The target is an IPT/TIG domain-containing protein from Herpetosiphon.

Target sequence: MSRYWLAISLILTIGLPTTNTAAFTQPIIAFEQGNCPPGETEVIIWPTLQTISSTTPHAGDPIVIQGSGGFIQCSGGLYNESARSFVVTLDAQPIGQLGCYANYCQTTLTIPLTTSSGVHLIATEGGSQMSIIVQPQRATQGIQFLPMLIQGAIE

Starting nanobody, numbered sequentially along the chain: QVQLVESGGGLVQPGGSLRLSCAASGFILSLYLNYWVRQAPGKGPEWLSHMLPDGSYIKYTDSVKGRFTISRDNAKNTLYLQMNSLKPDDTAVYYCVAADLAPPDGRYWGQGTQVTVSS

Predicted structure:
Amino acid sequence: MSRYWLAISLILTIGLPTTNTAAFTQPIIAFEQGNCPPGETEVIIWPTLQTISSTTPHAGDPIVIQGSGGFIQCSGGLYNESARSFVVTLDAQPIGQLGCYANYCQTTLTIPLTTSSGVHLIATEGGSQMSIIVQPQRATQGIQFLPMLIQGAIE
Amino acid sequence: QVQLVESGGGLVQPGGSLRLSCAASGFILSLYLNYWVRQAPGKGPEWLSHMLPDGSYIKYTDSVKGRFTISRDNAKNTLYLQMNSLKPDDTAVYYCVAADLAPPDGRYWGQGTQVTVSS
């Protein structure tokens, strides 16, 4: 009896920059996803955000958020913990998805470069939220490289 | 550059053991769902085992449960598959995979390592 399956569909252009991309387009793990048995009611147990890799990220930084929940509880006592995705927002604007499986949730998000400095709210479906303090975008190396690349240029 | 590299395959007699390694570079392996899969000659890929990013949940396919053990050393950014009580049916190319939980992107595959179990 398979109760916890995740169907992972991958249309793969592998992260190698070369032309030798391996095209494994078939799901490797088949996770069975199903609702409750016939006649049982379903209650969504929404995700709860629990930890974040930085509460003070710079605009443009990646952050990792972990949490729990994101499954269906059946009235007969079973849990459907198949893989599910939930929208993640920054100040009510979608910025990614939270993946949940087996009562474990995680996402890696990039703080948009346009995010103003100061307090922002990260939230997911079901109402869980956490605050961050965004710092200004990190300085790039471009100014330093540009003078070195343009000899004789004034400025 | 992002890379997964499997090693530790080879020829082994039935009943023997091997330990496969999968070293990741260019990314943090423990930020991903980690799998081992294999592909026997003339067959499609077969999922063997996976581990959640935080290591809190590990699952095995029935044909390897009790014989194979997945583990990860985060300090070395390396995934392992300890294979005991090997059978001829375990002959295959073995791959490690890293994937996001939040679809759709982020999957990385190794090149595979050959395991051959024969008398």
């Amino acid at each position: 009896m398979s109760r916890y399956w995740l169907a992972i569909s991958l249309i793969l252009t592998i992260g190698l920059p070369t032309t030798n991309t391996a095209a494994f387009t078939q799901p490797i793990i088949a996770f069975e996803q199903g609702n409750c048995p016939p006649g049982e009611t379903e209650v969504i147990i929404w995700p709860t955000l629990q930890t974040i890799s930085s509460t003070t990220p710079h605009a443009g930084d990646p952050i990792v958020i972990q949490g729990s929940g994101g499954f269906i509880q059946c009235s007969g006592g079973l849990y459907n913990e198949s893989a599910r995705s939930f929208v993640v927002t920054l100040d009510a604007q979608p910025i990614g998805q939270l993946g949940c499986y087996a009562n474990y949730c995680q996402t890696t998000l990039t703080i948009p470069l346009t995010t103003s400095s100061g307090v922002h709210l990260i939230a997911t479906e079901g109402g869980s939220q956490m605050s961050i303090i965004v710092q200004p975008q990190r300085a790039t190396q471009g100014i330093q490289f540009l003078p070195m690349l343009i000899q004789g240029a004034i400025e | 550059q992002v890379q997964l590299v499997e090693s530790g395959g080879g020829l082994v007699q039935p009943g023997g053991s091997l330990r496969l390694s999968c070293a990741a570079s260019g990314f943090i392996l423990s930020l991903y769902l980690n799998y081992w899969v294999r592909q026997a000659p003339g067959k499609g890929p077969e999922w063997l085992s996976h581990m959640l990013p935080d290591g809190s949940y590990i699952k095995y396919t029935d044909s390897v449960k009790g014989r194979f053990t997945i583990s990860r050393d985060n300090a070395k950014n390396t995934l392992y598959l300890q294979m005991n009580s090997l059978k001829p049916d375990d002959t295959a190319v073995y791959y490690c995979v890293a994937a996001d939980l939040a679809p759709p992107d982020g999957r990385y595959w190794g090149q595979g390592t050959q395991v051959t179990v024969s008398s």

All structures and effects on binding described here come from computation and an interface score, with nothing measured in an experiment.

The first variant changes the binder's L to N at position 52 in CDR2 and P to T at position 103 in CDR3. L52 rests against the target's Y101 and Y104, while P103 only grazes target S85 and Q97. The variant is predicted to bind worse, and no reliable pose emerges. A polar amide may suit the tyrosine rings less well than leucine does, though either mutation could be responsible.

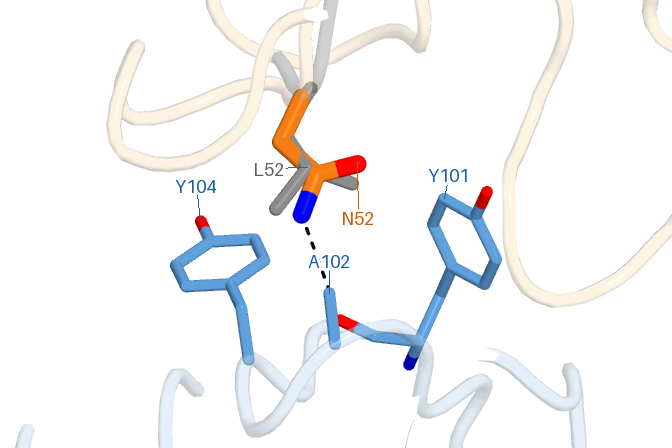
L to N at position 52 near target Y101 and Y104, with the old side chain gray, the new one orange and target residues blue. The close-ups each come from a single predicted structure, whose polar contacts are dashed; the text follows the consensus of the predictions, so the two can differ.

Again from the starting design come I to T at position 28 in CDR1, and L to I at position 52 and D to N at position 54 in CDR2. I28 has no stable contact, L52 meets the two target tyrosines, and D54 lies against Y104. The combination is superior by the score and becomes the best design so far. The pose shifts, but each position keeps the same partners or lack of them. Removing a charge beside an aromatic ring may help, though the three effects cannot be separated.

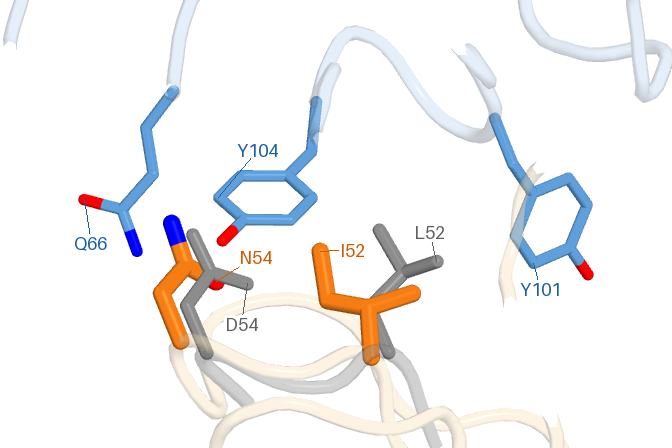
L to I at position 52 and D to N at position 54, with target Q66, Y101 and Y104.

Next, I to W at position 52 is paired with P to M at position 103. I52 sits against target Y101 and Y104, and P103 has no lasting partner. Predicted binding weakens sharply, with no dependable pose. Tryptophan may be too bulky here, although the methionine could also contribute.

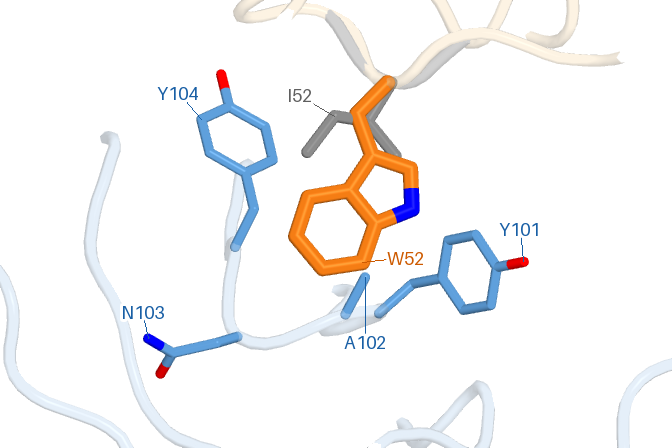
I to W at position 52, laid onto the earlier pose, with target Y101 and Y104.

In CDR3, L to T at position 101 replaces a side chain that lies against target G99 and Y104. This single mutation is predicted to weaken binding greatly. The pose moves, and threonine only brushes G99 and Q106. Glycine leaves the target's strand exposed, and leucine probably has the reach and nonpolar surface to cover it and the nearby ring.

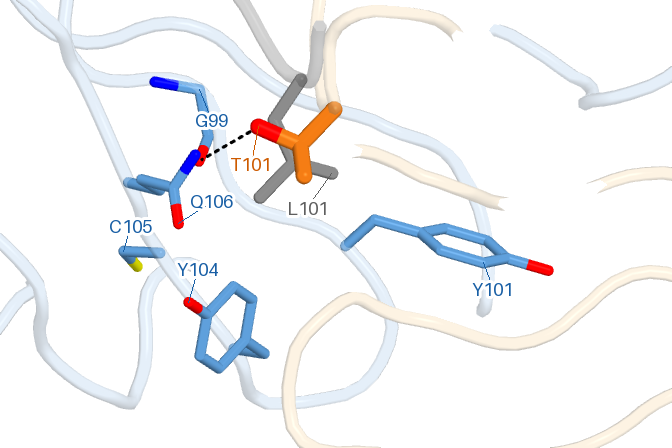
L to T at position 101, with target G99, Y104 and Q106.

Another variant combines L to I at position 33 in CDR1 with P to L at position 104 in CDR3. L33 lightly touches target I29, F31 and Y101, and the binder's P104 skims F31. The pair is predicted to bind better and is carried forward. In the shifted pose, I33 has no regular contact and L104 just reaches target A83. Such faint contacts do not explain the gain.

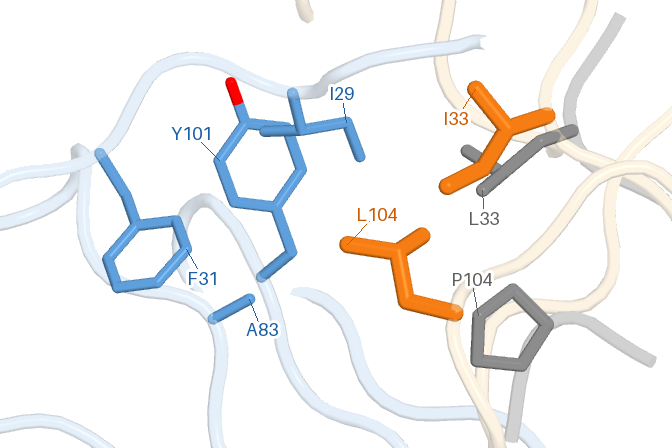
P to L at position 104 and L to I at position 33, with target I29, F31, A83 and Y101.

Y to Q at position 57 in CDR2 comes with two CDR3 mutations, R to P at position 107 and Y to F at position 108. Y57 hydrogen-bonds to target E81 and leans on Y101 and A102, while R107 and Y108 graze target P17. By the score, this variant is far inferior. It docks differently: Q57 keeps only A102, P107 brushes target I11, and F108 has no stable partner. Losing tyrosine's ring and hydroxyl is a plausible cause, as is a proline constraining CDR3.

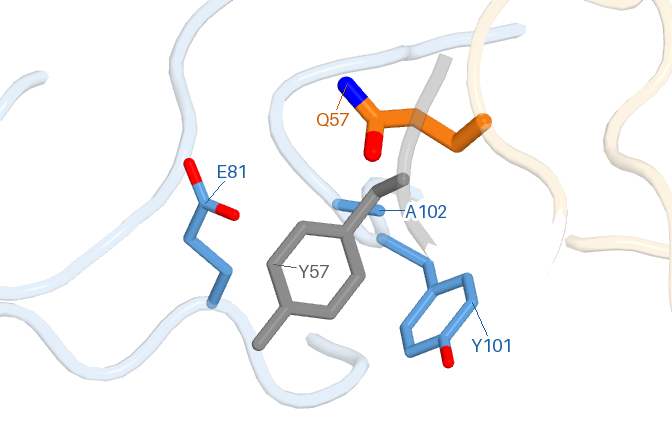
Y to Q at position 57, with target E81, Y101 and A102.

N to R at position 54 alters a residue resting on target Y104. Binding is predicted to weaken. Arginine still meets Y104, and the shifted pose brings the binder's V37 against target F24. The contacts offer no clear explanation, but a long, charged side chain may fit less comfortably here.

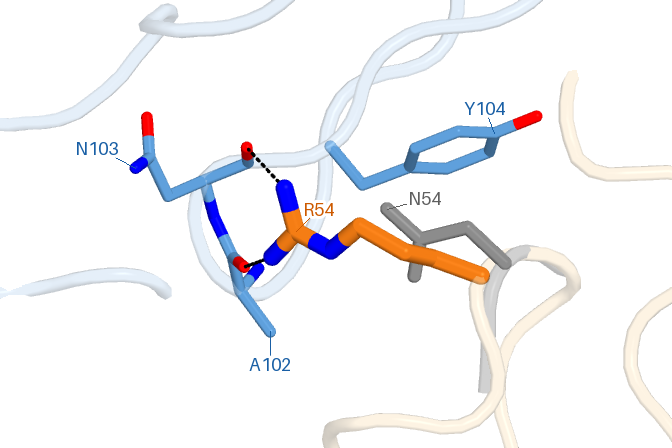
N to R at position 54, with target A102, N103 and Y104.

Y to V at position 35 in CDR1 joins H to S at position 50 in CDR2. Y35 covers target P27 and I29, and H50 touches I29 and Y101, hydrogen-bonding to the latter. The pair is predicted to bind much worse. The pose shifts and neither replacement holds a contact, suggesting that both are too short to reach the target.

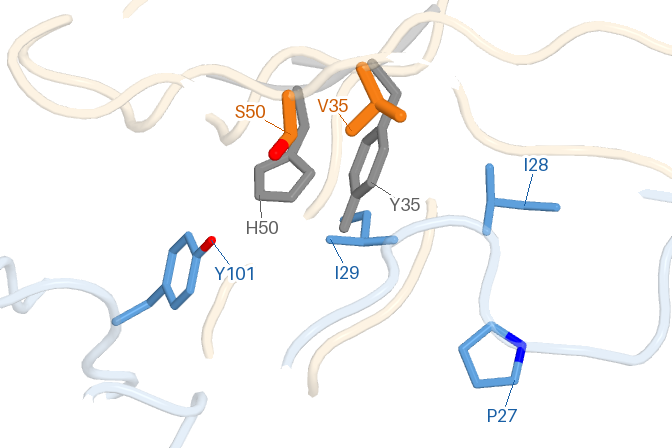
Y to V at position 35 and H to S at position 50, with target P27, I29 and Y101.

L to M at position 31 in CDR1 is tried with N to G at position 54. The backbone of L31 hydrogen-bonds to target Q106, and N54 lies against Y104. The result is inferior by the score. In a shifted pose, M31 retains the bond and adds contact with target V64, but G54 hardly reaches Y104. Losing the side chain at 54 may outweigh anything methionine adds.

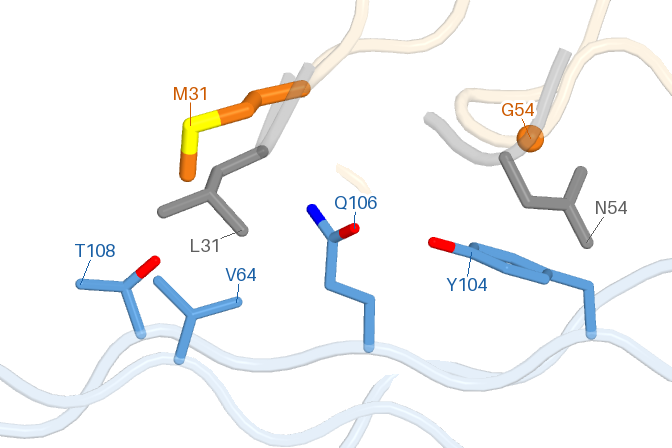
L to M at position 31 and N to G at position 54, with target V64, Y104 and Q106.

The next mutations are I to P at position 52 and Y to W at position 108. I52 contacts target Y101 and Y104, whereas Y108 only skims P17. Predicted binding is far weaker, and the complex has no convincing pose. Proline could distort CDR2 at the tyrosines, though tryptophan's part is unknown.

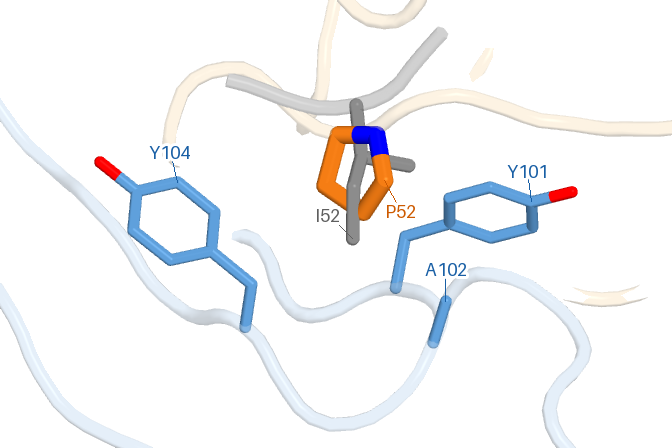
I to P at position 52, with target Y101, A102 and Y104.

D to G at position 105 changes a CDR3 residue with no stable target contact. The score is essentially unchanged, and the variant is not kept. Glycine also has no partner. As the pose shifts, the binder's P103 gains target F31 and S85 while its A102 loses Q97 and L98, perhaps an even trade.

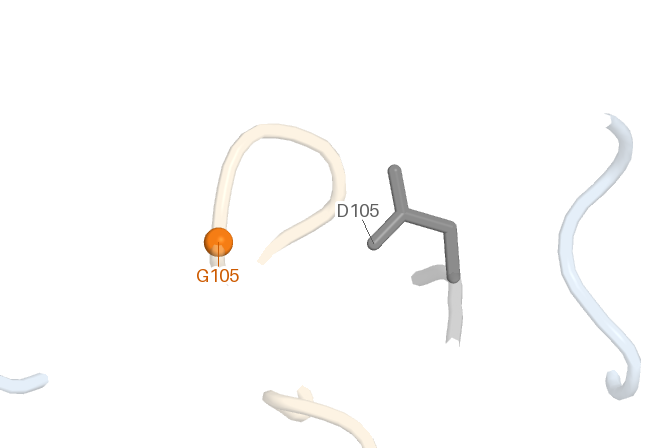
D to G at position 105, with the old binder laid onto the new pose and no target residue close enough to draw.

Three mutations follow: P to Q at position 53 in CDR2, N to M at position 54 and D to I at position 105. P53 touches target Y104 and Q106, N54 touches Y104, and D105 has no regular partner. Together they are predicted to weaken binding substantially. Q53 and M54 both meet Y104, but position 53 loses Q106. The shifted pose adds contacts, including I105 with target I11 and the binder's L101 with target C100 and Y101. These may not make up for losing a proline that shapes CDR2.

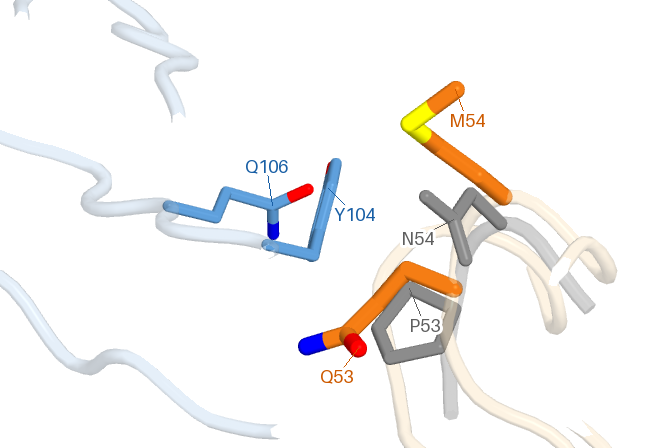
P to Q at position 53 and N to M at position 54, with target Y104 and Q106.

Y to N at position 35 is combined with R to L at position 107. Y35 lies over target P27 and I29, and R107 grazes P17. Predicted binding stays about level, so the best design so far stands. The pose shifts, N35 keeps I29, L107 has no lasting contact, and the binder's W109 gains target I28. A ring at 35 thus seems dispensable, hinting that the earlier double mutation suffered from losing H50 or all contact with I29.

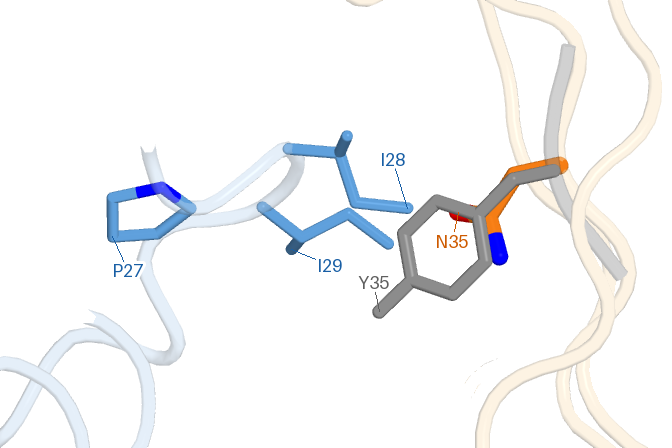
Y to N at position 35, with target P27, I28 and I29.

I to W at position 33 accompanies R to I at position 107. I33 has no consistent contact, and R107 only brushes target P17. This variant is markedly inferior by the score and yields no trustworthy pose. Since leucine at 107 was tolerated, crowding by tryptophan is the likelier cause, though it is not tested alone.

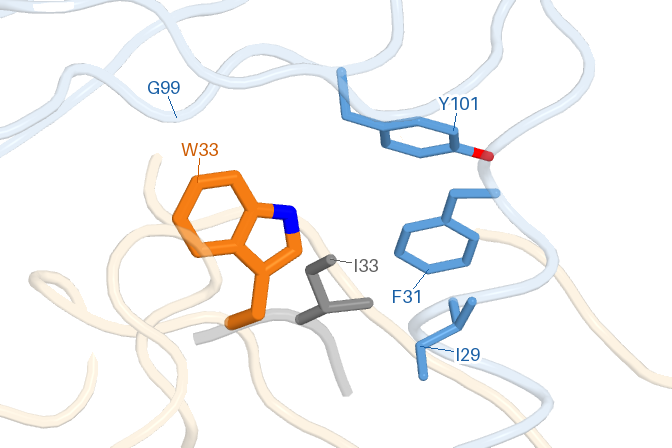
I to W at position 33, with target I29, F31 and Y101.

P to N at position 103 replaces a CDR3 proline that has no steady partner. The mutation is predicted to strengthen binding and is kept. Asparagine makes no stable contact either, but the pose shifts and the binder's A102 trades target Q97 and L98 for T107. The benefit is probably indirect, perhaps through a different loop shape.

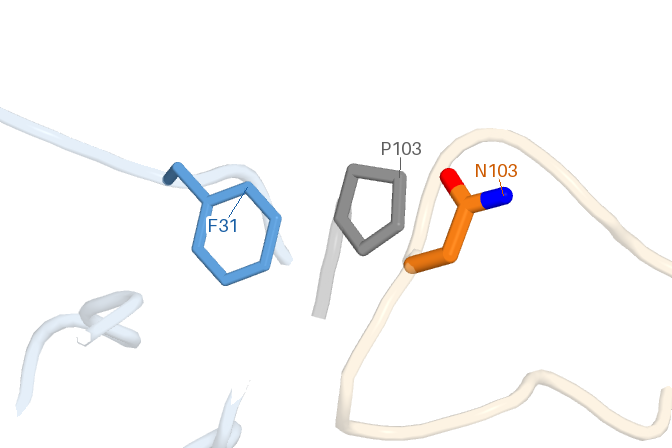
P to N at position 103, with target F31.

R to S at position 107 removes an arginine that now hydrogen-bonds to the backbone of target Q26 and rests on P27. Predicted binding is about the same, and arginine stays. Serine has no stable contact, and in the shifted pose the binder's L104 loses target F31. These contacts apparently contribute little overall.

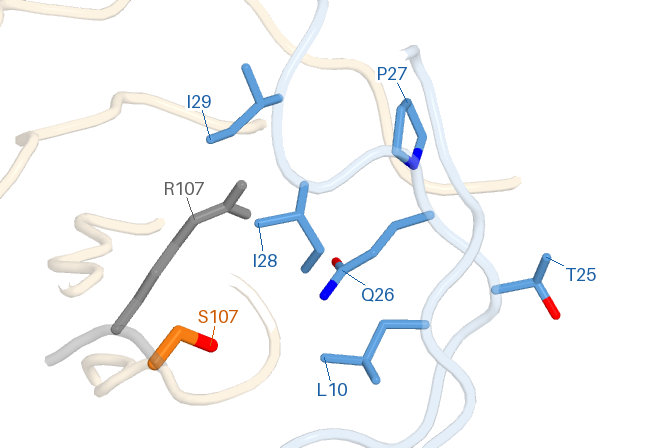
R to S at position 107, with target Q26 and P27.

The best design overall carries T28, I33, I52, N54, N103 and L104. It is predicted to bind far better than the start, with moderate confidence in the modelled interface.

Final sequence: QVQLVESGGGLVQPGGSLRLSCAASGFTLSLYINYWVRQAPGKGPEWLSHMIPNGSYIKYTDSVKGRFTISRDNAKNTLYLQMNSLKPDDTAVYYCVAADLANLDGRYWGQGTQVTVSS

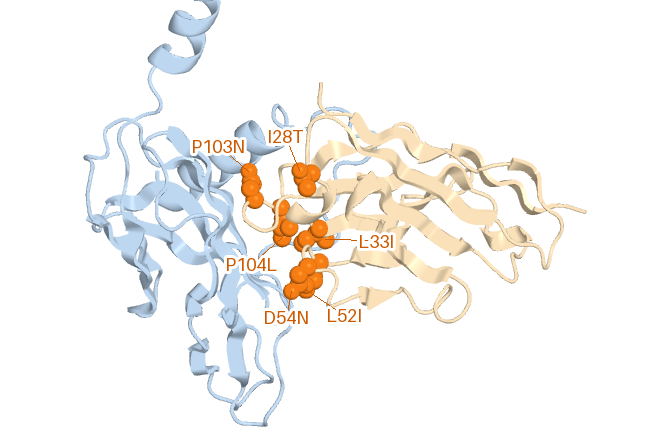
The final complex, with the target pale blue, the binder pale orange and side chains that differ from the start as orange spheres.

The predictions favor a binder that covers the target's Y101 and Y104. On the binder, that means a medium-sized aliphatic residue at 52, proline at 53, a compact neutral side chain such as asparagine at 54, and leucine at 101, which is the clearest individual requirement. H50 and Y57 supply rings and hydrogen bonds, to target Y101 and E81 respectively. The binder's K59 forms a salt bridge with E81, and its backbone at 31 bonds to target Q106.

Beside this core, the binder's Y35 and L104 cover the nonpolar patch around target I29. Asparagine is favored over proline at binder position 103, while 105 and 107 tolerate some substitutions. The predictions argue against threonine at 101 and arginine at 54. Less directly, since these came with other mutations, they disfavor tryptophan at 33, bulky, polar or proline residues at 52, glycine at 54, and replacing H50, P53 or Y57.